Side-chain edits in a minibinder against a YdhG-like domain-containing protein from Holophagaceae

Target sequence, possibly one domain of the full protein: MEELEIFITKAQACLKHPQERQRAEALLRRWAALWAGPRRALATTFSNHGAFLHFDQLIGTTWAHVFSFHAAPRHGLSMRGPDTDRMRKSHKLRANPLDRSGLDAVYDAWSARPEGRPAGNAVEFLLDETSDETWEACLQDALTRL

Starting minibinder, 66 residues: SEEEELKELKKELKKLIKRVEKRLKKEGNKERLEEFREKVKNALSSGELDPLRVSYIIFRVESYFD

The site centres on target strands bearing Ala41, Ala43, Asp56, Leu58, Trp63, Ala64 and His65, with Pro38 in a nearby loop. The binder meets it through Leu52, Ser55, Tyr56, Phe59 and Arg60 of helix 3. Every structure and binding outcome described here is computed, not measured. Each trial edits the current lead, the best binder so far, which is initially the starting design.

Trial 1. Glu12Ala/Phe59Leu/Glu62Asp. Binder Glu12, in helix 1, has no stable contact. In helix 3, Phe59 rests on target Asp56, Trp63, Ala64 and His65, and Glu62 grazes target Lys92. The variant is predicted to bind more weakly. Leu59 loses target Asp56, Asp62 forms a salt bridge with target Arg88, and Ala12 brushes target Leu93. The pose shifts, breaking the hydrogen bond from binder Ser55 to target Trp63 and bringing binder Arg19 near the like-charged target Lys89. These costs may outweigh the new contacts.

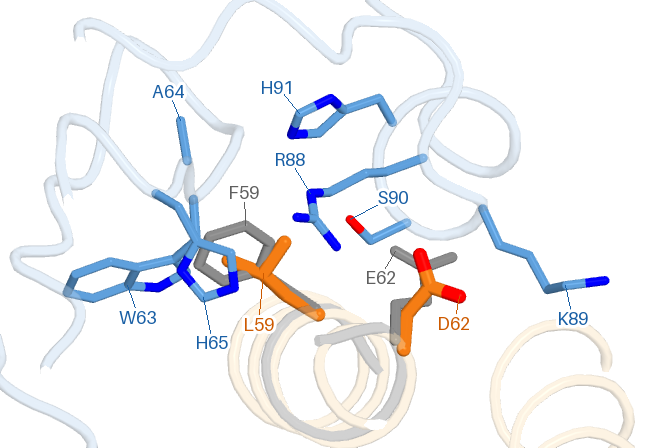
Phe59Leu/Glu62Asp near target Trp63, His65 and Arg88, with the old binder overlaid on the new pose (old side chains gray, new ones orange, target residues blue). Here and below, any dashes link polar atoms that lie close in one sampled model; the text goes by what most predictions agree on, which may be fewer bonds.

Trial 2. Leu52Phe/Ser55Asp/Glu62Lys. Binder Leu52 lies against target Pro38, Arg39, Leu58 and Trp63, Ser55 hydrogen-bonds to target Trp63, and Glu62 skims target Lys92. The result is a large predicted loss. No reliable pose emerges, so any explanation is tentative, but a bulkier ring and a charge may both fit poorly beside the tryptophan.

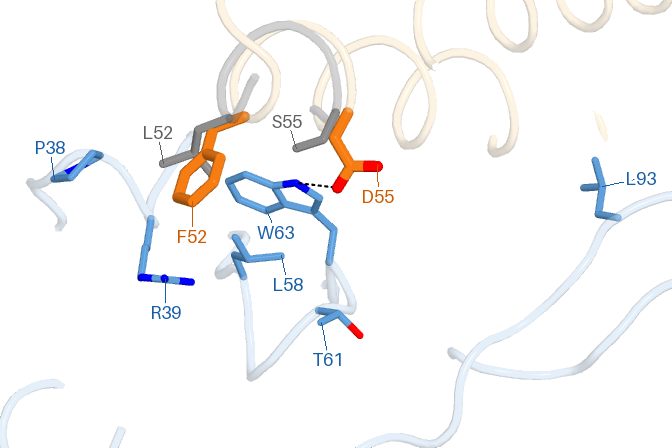
Leu52Phe/Ser55Asp with target Pro38, Leu58 and Trp63.

Trial 3. Leu9Ile/Arg60Pro/Glu62Ser. Binder Leu9, in helix 1, has no regular partner, whereas Arg60 sits on target Ala43 and Glu62 grazes target Lys92. Predicted binding is much weaker, and the binder cannot be placed with confidence. Proline lacks a backbone amide hydrogen and plausibly disrupts helix 3.

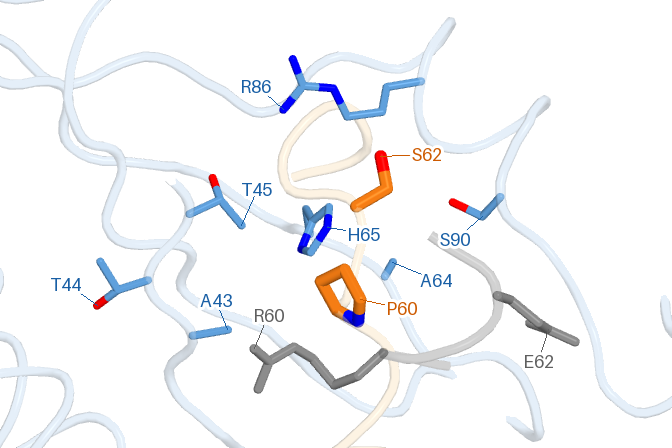
Arg60Pro/Glu62Ser overlaid on the earlier pose, near target Ala43, Thr45 and His65.

Trial 4. Phe59Trp/Glu62Gln/Phe65Gly. Binder Phe59 covers the patch around target Trp63, Glu62 brushes target Lys92, and Phe65, late in helix 3, has no lasting contact. Predicted binding is essentially unchanged. Trp59 keeps the same partners, Gln62 and Gly65 engage none, and binder Leu52 slips off target Leu58 and Trp63. Position 59 appears to tolerate another large aromatic ring.

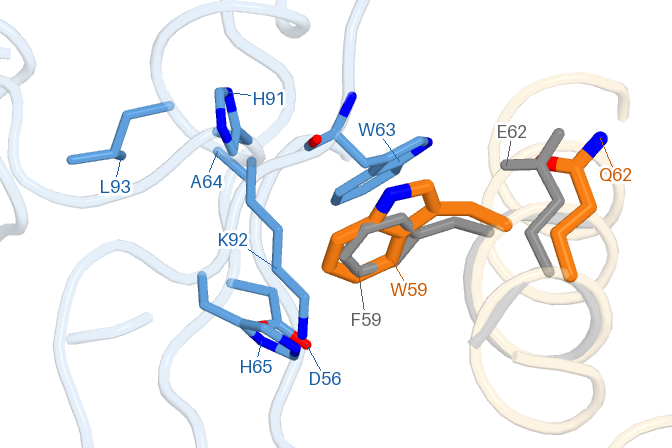
Phe59Trp/Glu62Gln with target Asp56, Trp63, His65 and Lys92.

Trial 5. Ser55Trp/Tyr56Met/Phe65Arg. Binder Ser55 hydrogen-bonds to target Trp63, and Phe65 is unengaged. Binder Tyr56 lies against target Ala41, Asp56 and Trp63 and hydrogen-bonds to the aspartate. This variant is expected to be a far weaker binder, and its pose is uncertain. Tryptophan may crowd the serine's place, while methionine offers neither the ring nor the hydroxyl of tyrosine.

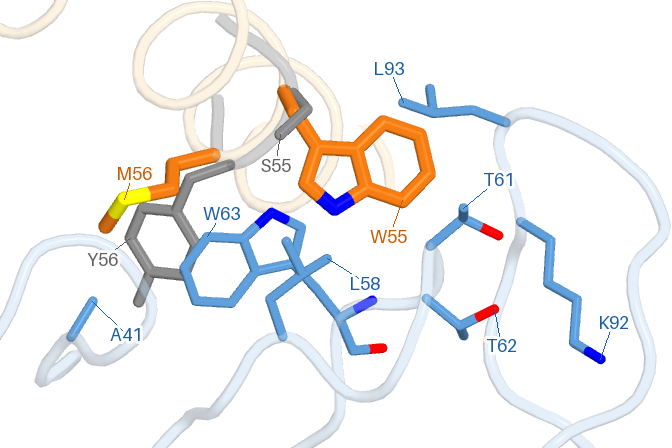
Ser55Trp/Tyr56Met overlaid on the earlier pose, near target Ala41, Leu58 and Trp63.

Trial 6. Ser55Tyr/Phe59Ile/Glu62Gln. Binder Ser55 and Phe59 both engage target Trp63, and Glu62 just reaches target Lys92. The predicted effect is strongly negative, with no dependable pose. Because Gln62 is tolerated in trial 4, added bulk at 55 or the missing ring at 59 is the likelier cause.

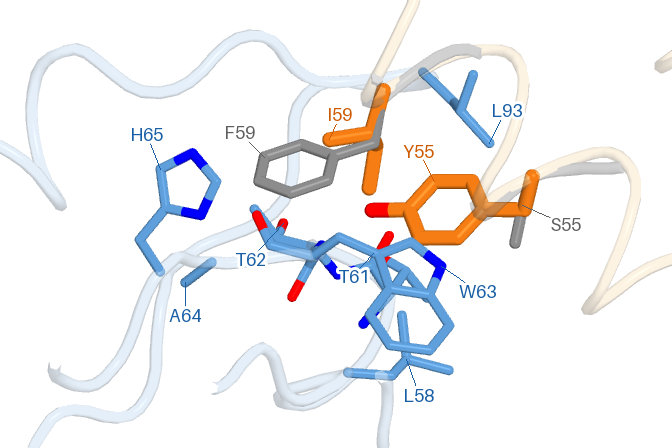
Ser55Tyr/Phe59Ile overlaid on the earlier pose, near target Leu58, Trp63 and His65.

Trial 7. Lys26Arg/Leu52Ile/Ser63Met. Binder Lys26 (helix 1) and Ser63 (helix 3) lack stable contacts, while Leu52 meets target Pro38, Arg39, Leu58 and Trp63. The variant is predicted to bind more tightly and becomes the current lead. Ile52 retains only target Leu58, Met63 lightly touches target His65, and Arg26 remains unengaged. These sparse contacts do not explain the gain.

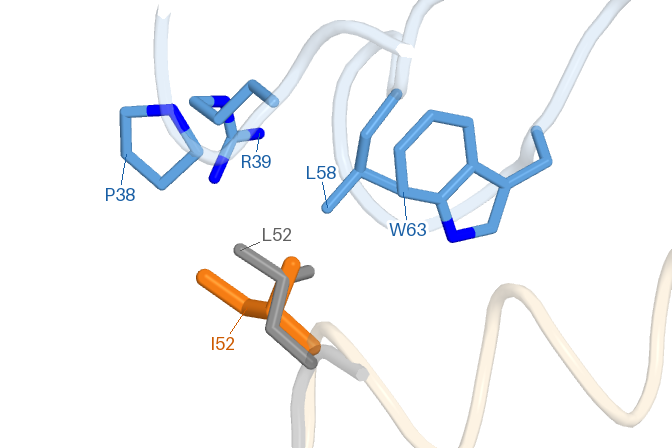
Leu52Ile with target Pro38, Arg39, Leu58 and Trp63.

Trial 8. Glu12Gln/Phe59Lys/Glu62Gln. In the current lead, Glu12 has no steady partner, Phe59 rests on target Trp63, Ala64 and His65, and Glu62 grazes target Ser90 and Lys92. Predicted binding is weaker. The pose shifts, Lys59 keeps only target Trp63, and neither glutamine holds a contact. A flexible, charged chain probably covers this patch less well than a ring.

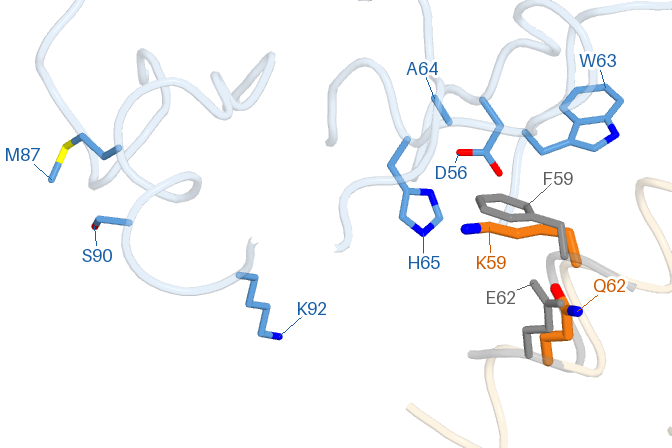
Phe59Lys/Glu62Gln with target Trp63, His65, Ser90 and Lys92.

Trial 9. Glu12Asp/Phe59Lys/Glu62Asp. The edits again replace the binder's unengaged Glu12, its ring beside target Trp63 and its marginal contact with target Ser90 and Lys92. The outcome is a predicted loss. In a shifted pose, Lys59 lies against target Trp63 and hydrogen-bonds to its backbone, while the aspartates find no stable partner. That bond apparently cannot replace the lost packing on target Ala64 and His65.

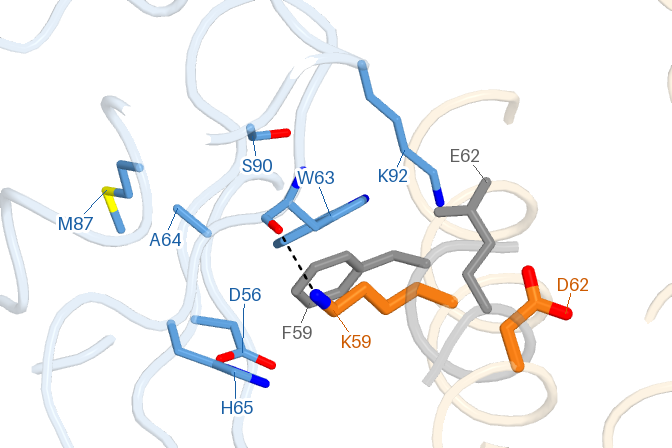
Phe59Lys/Glu62Asp with target Trp63, Ala64, His65 and Lys92.

Trial 10. Glu12Tyr/Ile52Met/Tyr56Arg. Binder Glu12 is unengaged, Ile52 touches target Leu58, and Tyr56 spans target Ala41, Asp56 and Trp63. The variant is predicted to bind far more weakly, and its placement is unresolved. Although arginine could in principle pair with target Asp56, it may not reproduce the packing of tyrosine.

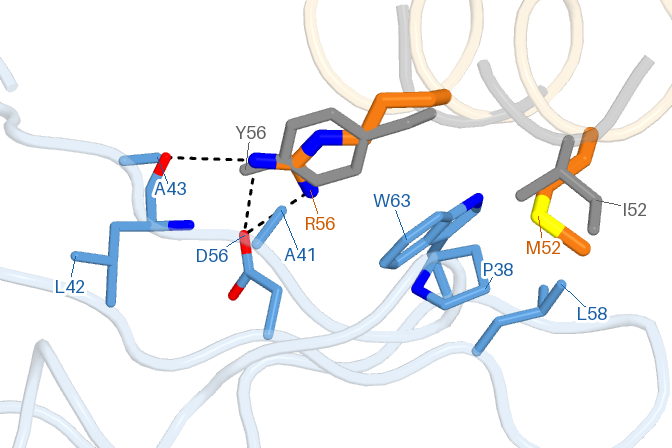
Ile52Met/Tyr56Arg with target Ala41, Asp56, Leu58 and Trp63.

Trial 11. Glu12Arg/Phe59Met/Arg60Glu. Binder Glu12 holds no contact, Phe59 covers target Trp63, Ala64 and His65, and Arg60 leans on target Ala43. A large predicted loss follows, without a trustworthy pose. Possible causes are removal of the ring and the charge reversal at 60, which could place an acid near target Glu3.

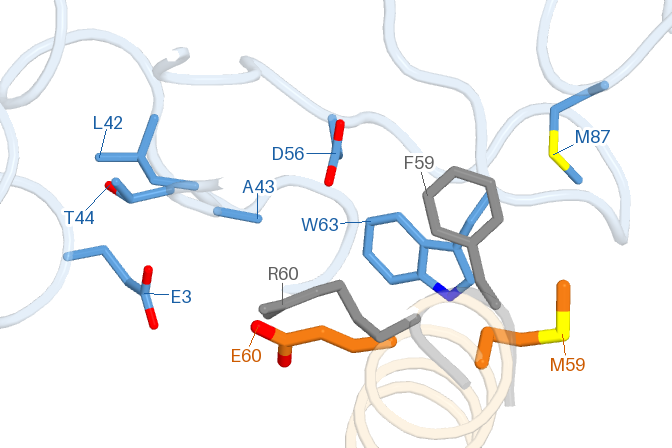
Phe59Met/Arg60Glu with target Glu3, Ala43 and Trp63.

Trial 12. Ser55Ala/Tyr56Asp/Phe59His. All three original binder residues contact target Trp63, and Tyr56 also hydrogen-bonds to target Asp56. Predicted binding is far weaker, and no pose is well supported. The edits remove two hydroxyls and much aromatic surface, and the new aspartate may repel the target's Asp56.

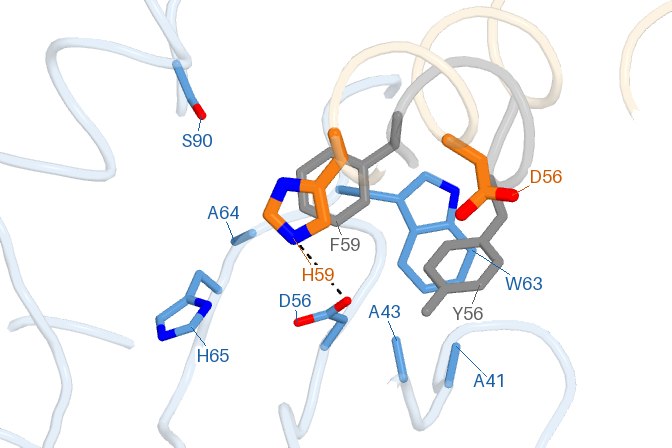
Tyr56Asp/Phe59His with target Ala41, Asp56, Trp63 and His65.

Trial 13. Lys39Asn/Ile52Val/Ser55Asp. Binder Lys39, in helix 2, skims target Thr44, Ile52 meets target Leu58, and Ser55 hydrogen-bonds to target Trp63. The predicted effect is strongly negative. Asn39 and Val52 keep their partners, but Asp55 loses the hydrogen bond and only brushes target Thr61, Trp63 and Leu93. The pose shifts, bringing binder Glu12 onto target His91 and binder Phe59 onto target Arg88. Ser55Asp, shared with trial 2, is the likeliest cause, though it is not tested alone.

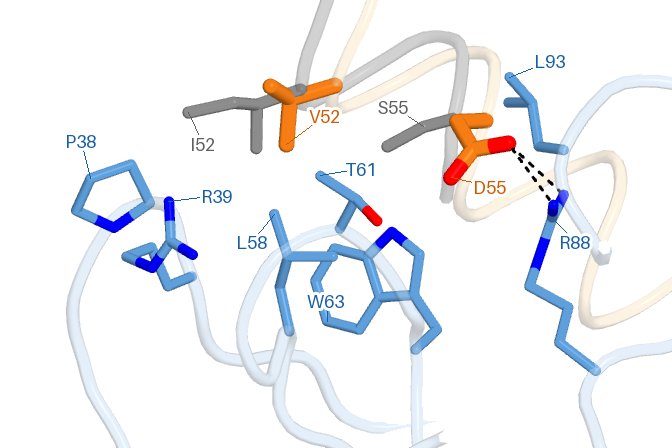
Ile52Val/Ser55Asp with target Leu58, Thr61, Trp63 and Leu93.

Trial 14. Tyr56Glu/Phe59Trp/Arg60Ile. Binder Tyr56 bonds to target Asp56, Phe59 rests beside target Trp63, and Arg60 lies on target Ala43. The variant is expected to be a much weaker binder and has no reliable pose. Since Trp59 is tolerated in trial 4, the acid facing target Asp56 or the loss of arginine is more probably responsible.

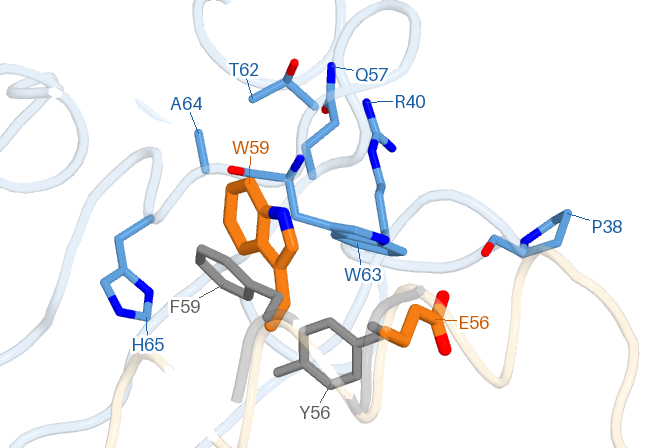
Tyr56Glu/Phe59Trp overlaid on the earlier pose, near target Arg40, Trp63 and His65.

Trial 15. Ile52Tyr/Ser55Tyr/Tyr56Leu. Binder Ile52 contacts target Leu58, while Ser55 and Tyr56 hydrogen-bond to target Trp63 and Asp56, respectively. There is a large predicted loss, and the binder's position is uncertain. Two new rings may overcrowd this end of the helix, and a leucine side chain cannot hydrogen-bond.

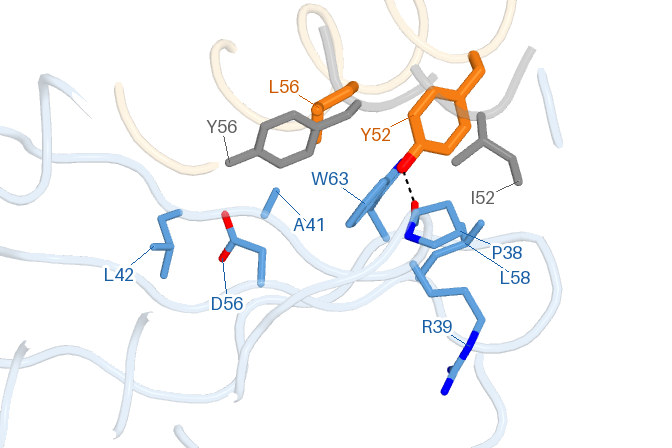
Ile52Tyr/Tyr56Leu with target Pro38, Asp56, Leu58 and Trp63.

Trial 16. Glu12Asp/Tyr56Phe/Phe59Leu. Binder Glu12 is unengaged, Tyr56 hydrogen-bonds to target Asp56, and Phe59 covers target Trp63, Ala64 and His65. The variant is predicted to bind more weakly. In a different pose, Asp12 meets target Leu93 and bonds to the backbone of target Ala95, while Leu59 keeps the old partners and adds target Asp56. Phe56 retains target Ala41 and Trp63 but loses the aspartate. The loss is milder than with other edits at 56, suggesting that ring and hydroxyl both contribute.

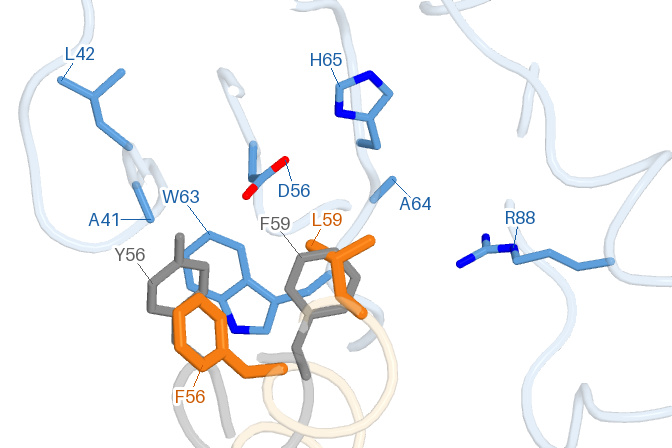
Tyr56Phe/Phe59Leu with target Ala41, Asp56, Trp63 and His65.

Trial 17. Lys25Arg/Gly47Ala/Glu62Phe. Binder Lys25 (helix 1) and Gly47 (a loop) have no stable contacts, and Glu62 grazes target Ser90 and Lys92. Predicted binding is stronger, and this variant becomes the current lead. Arg25 and Ala47 stay unengaged, but Phe62 settles against the helical target residues Lys89, Ser90 and Leu93, and binder Tyr64 gains target Ala43, Thr45 and His54. The phenyl ring plausibly suits the leucine and the lysine's aliphatic stem better than the polar residues tried at 62, although the other edits may contribute.

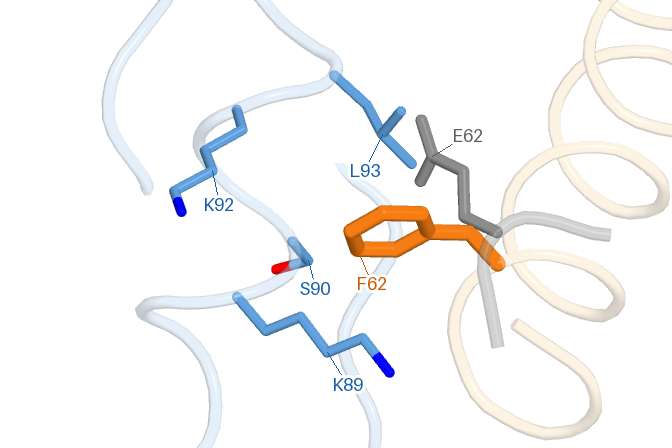
Glu62Phe with target Lys89, Ser90, Lys92 and Leu93.

Trial 18. Glu3Lys/Asn29Asp/Phe36Leu. Binder Glu3 (helix 1), Asn29 (a loop) and Phe36 (helix 2) make no sustained target contact. The predicted effect is positive, and all three edits enter the current lead. The new residues are also unengaged, but binder Glu35 gains a hydrogen bond to the backbone of target Phe46, and binder Lys39 now lies against target Glu3. Helix 2 may be subtly repositioned, though the contacts do not reveal which edit matters.

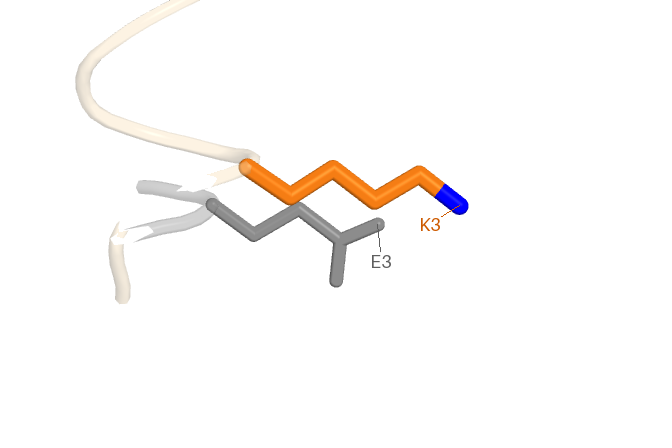
Binder edit Glu3Lys, with no target residue near enough to draw.

The best design is that of trial 18, which carries the edits of trials 7, 17 and 18 and is predicted to bind far more tightly than the start, through a confidently modelled interface.

Final sequence: SEKEELKELKKELKKLIKRVEKRLRREGDKERLEELREKVKNALSSAELDPIRVSYIIFRVFMYFD

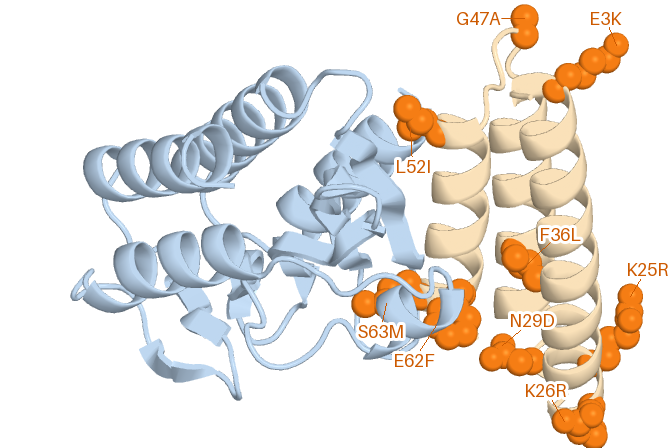
The final complex, with the target pale blue, the binder pale orange and side chains that differ from the start as orange spheres.

The predictions favor an interface built on binder helix 3. Position 55 suits a small serine, which hydrogen-bonds to target Trp63 and Arg94. Position 56 suits tyrosine, which packs against target Ala41 and Trp63 and bonds to target Asp56. Position 59 prefers a large aromatic ring over target Trp63, Ala64 and His65, and arginine at 60 rests on target Ala43 and forms a salt bridge with target Glu3.

Around this core, the favored design presents hydrophobic Ile58, Phe62 and Met63 to the patch formed by target Lys89 and Leu93. Binder Tyr64 lies across the strands and hydrogen-bonds to target Asp56 and His65, while Glu35 and Lys39 of helix 2 bond to target Phe46 and Thr44, respectively. Because edits come in groups, individual preferences remain inferences, but the predictions disfavor bulk or negative charge at 55, replacement of tyrosine at 56, aliphatic or charged side chains at 59, and proline or an acid at 60.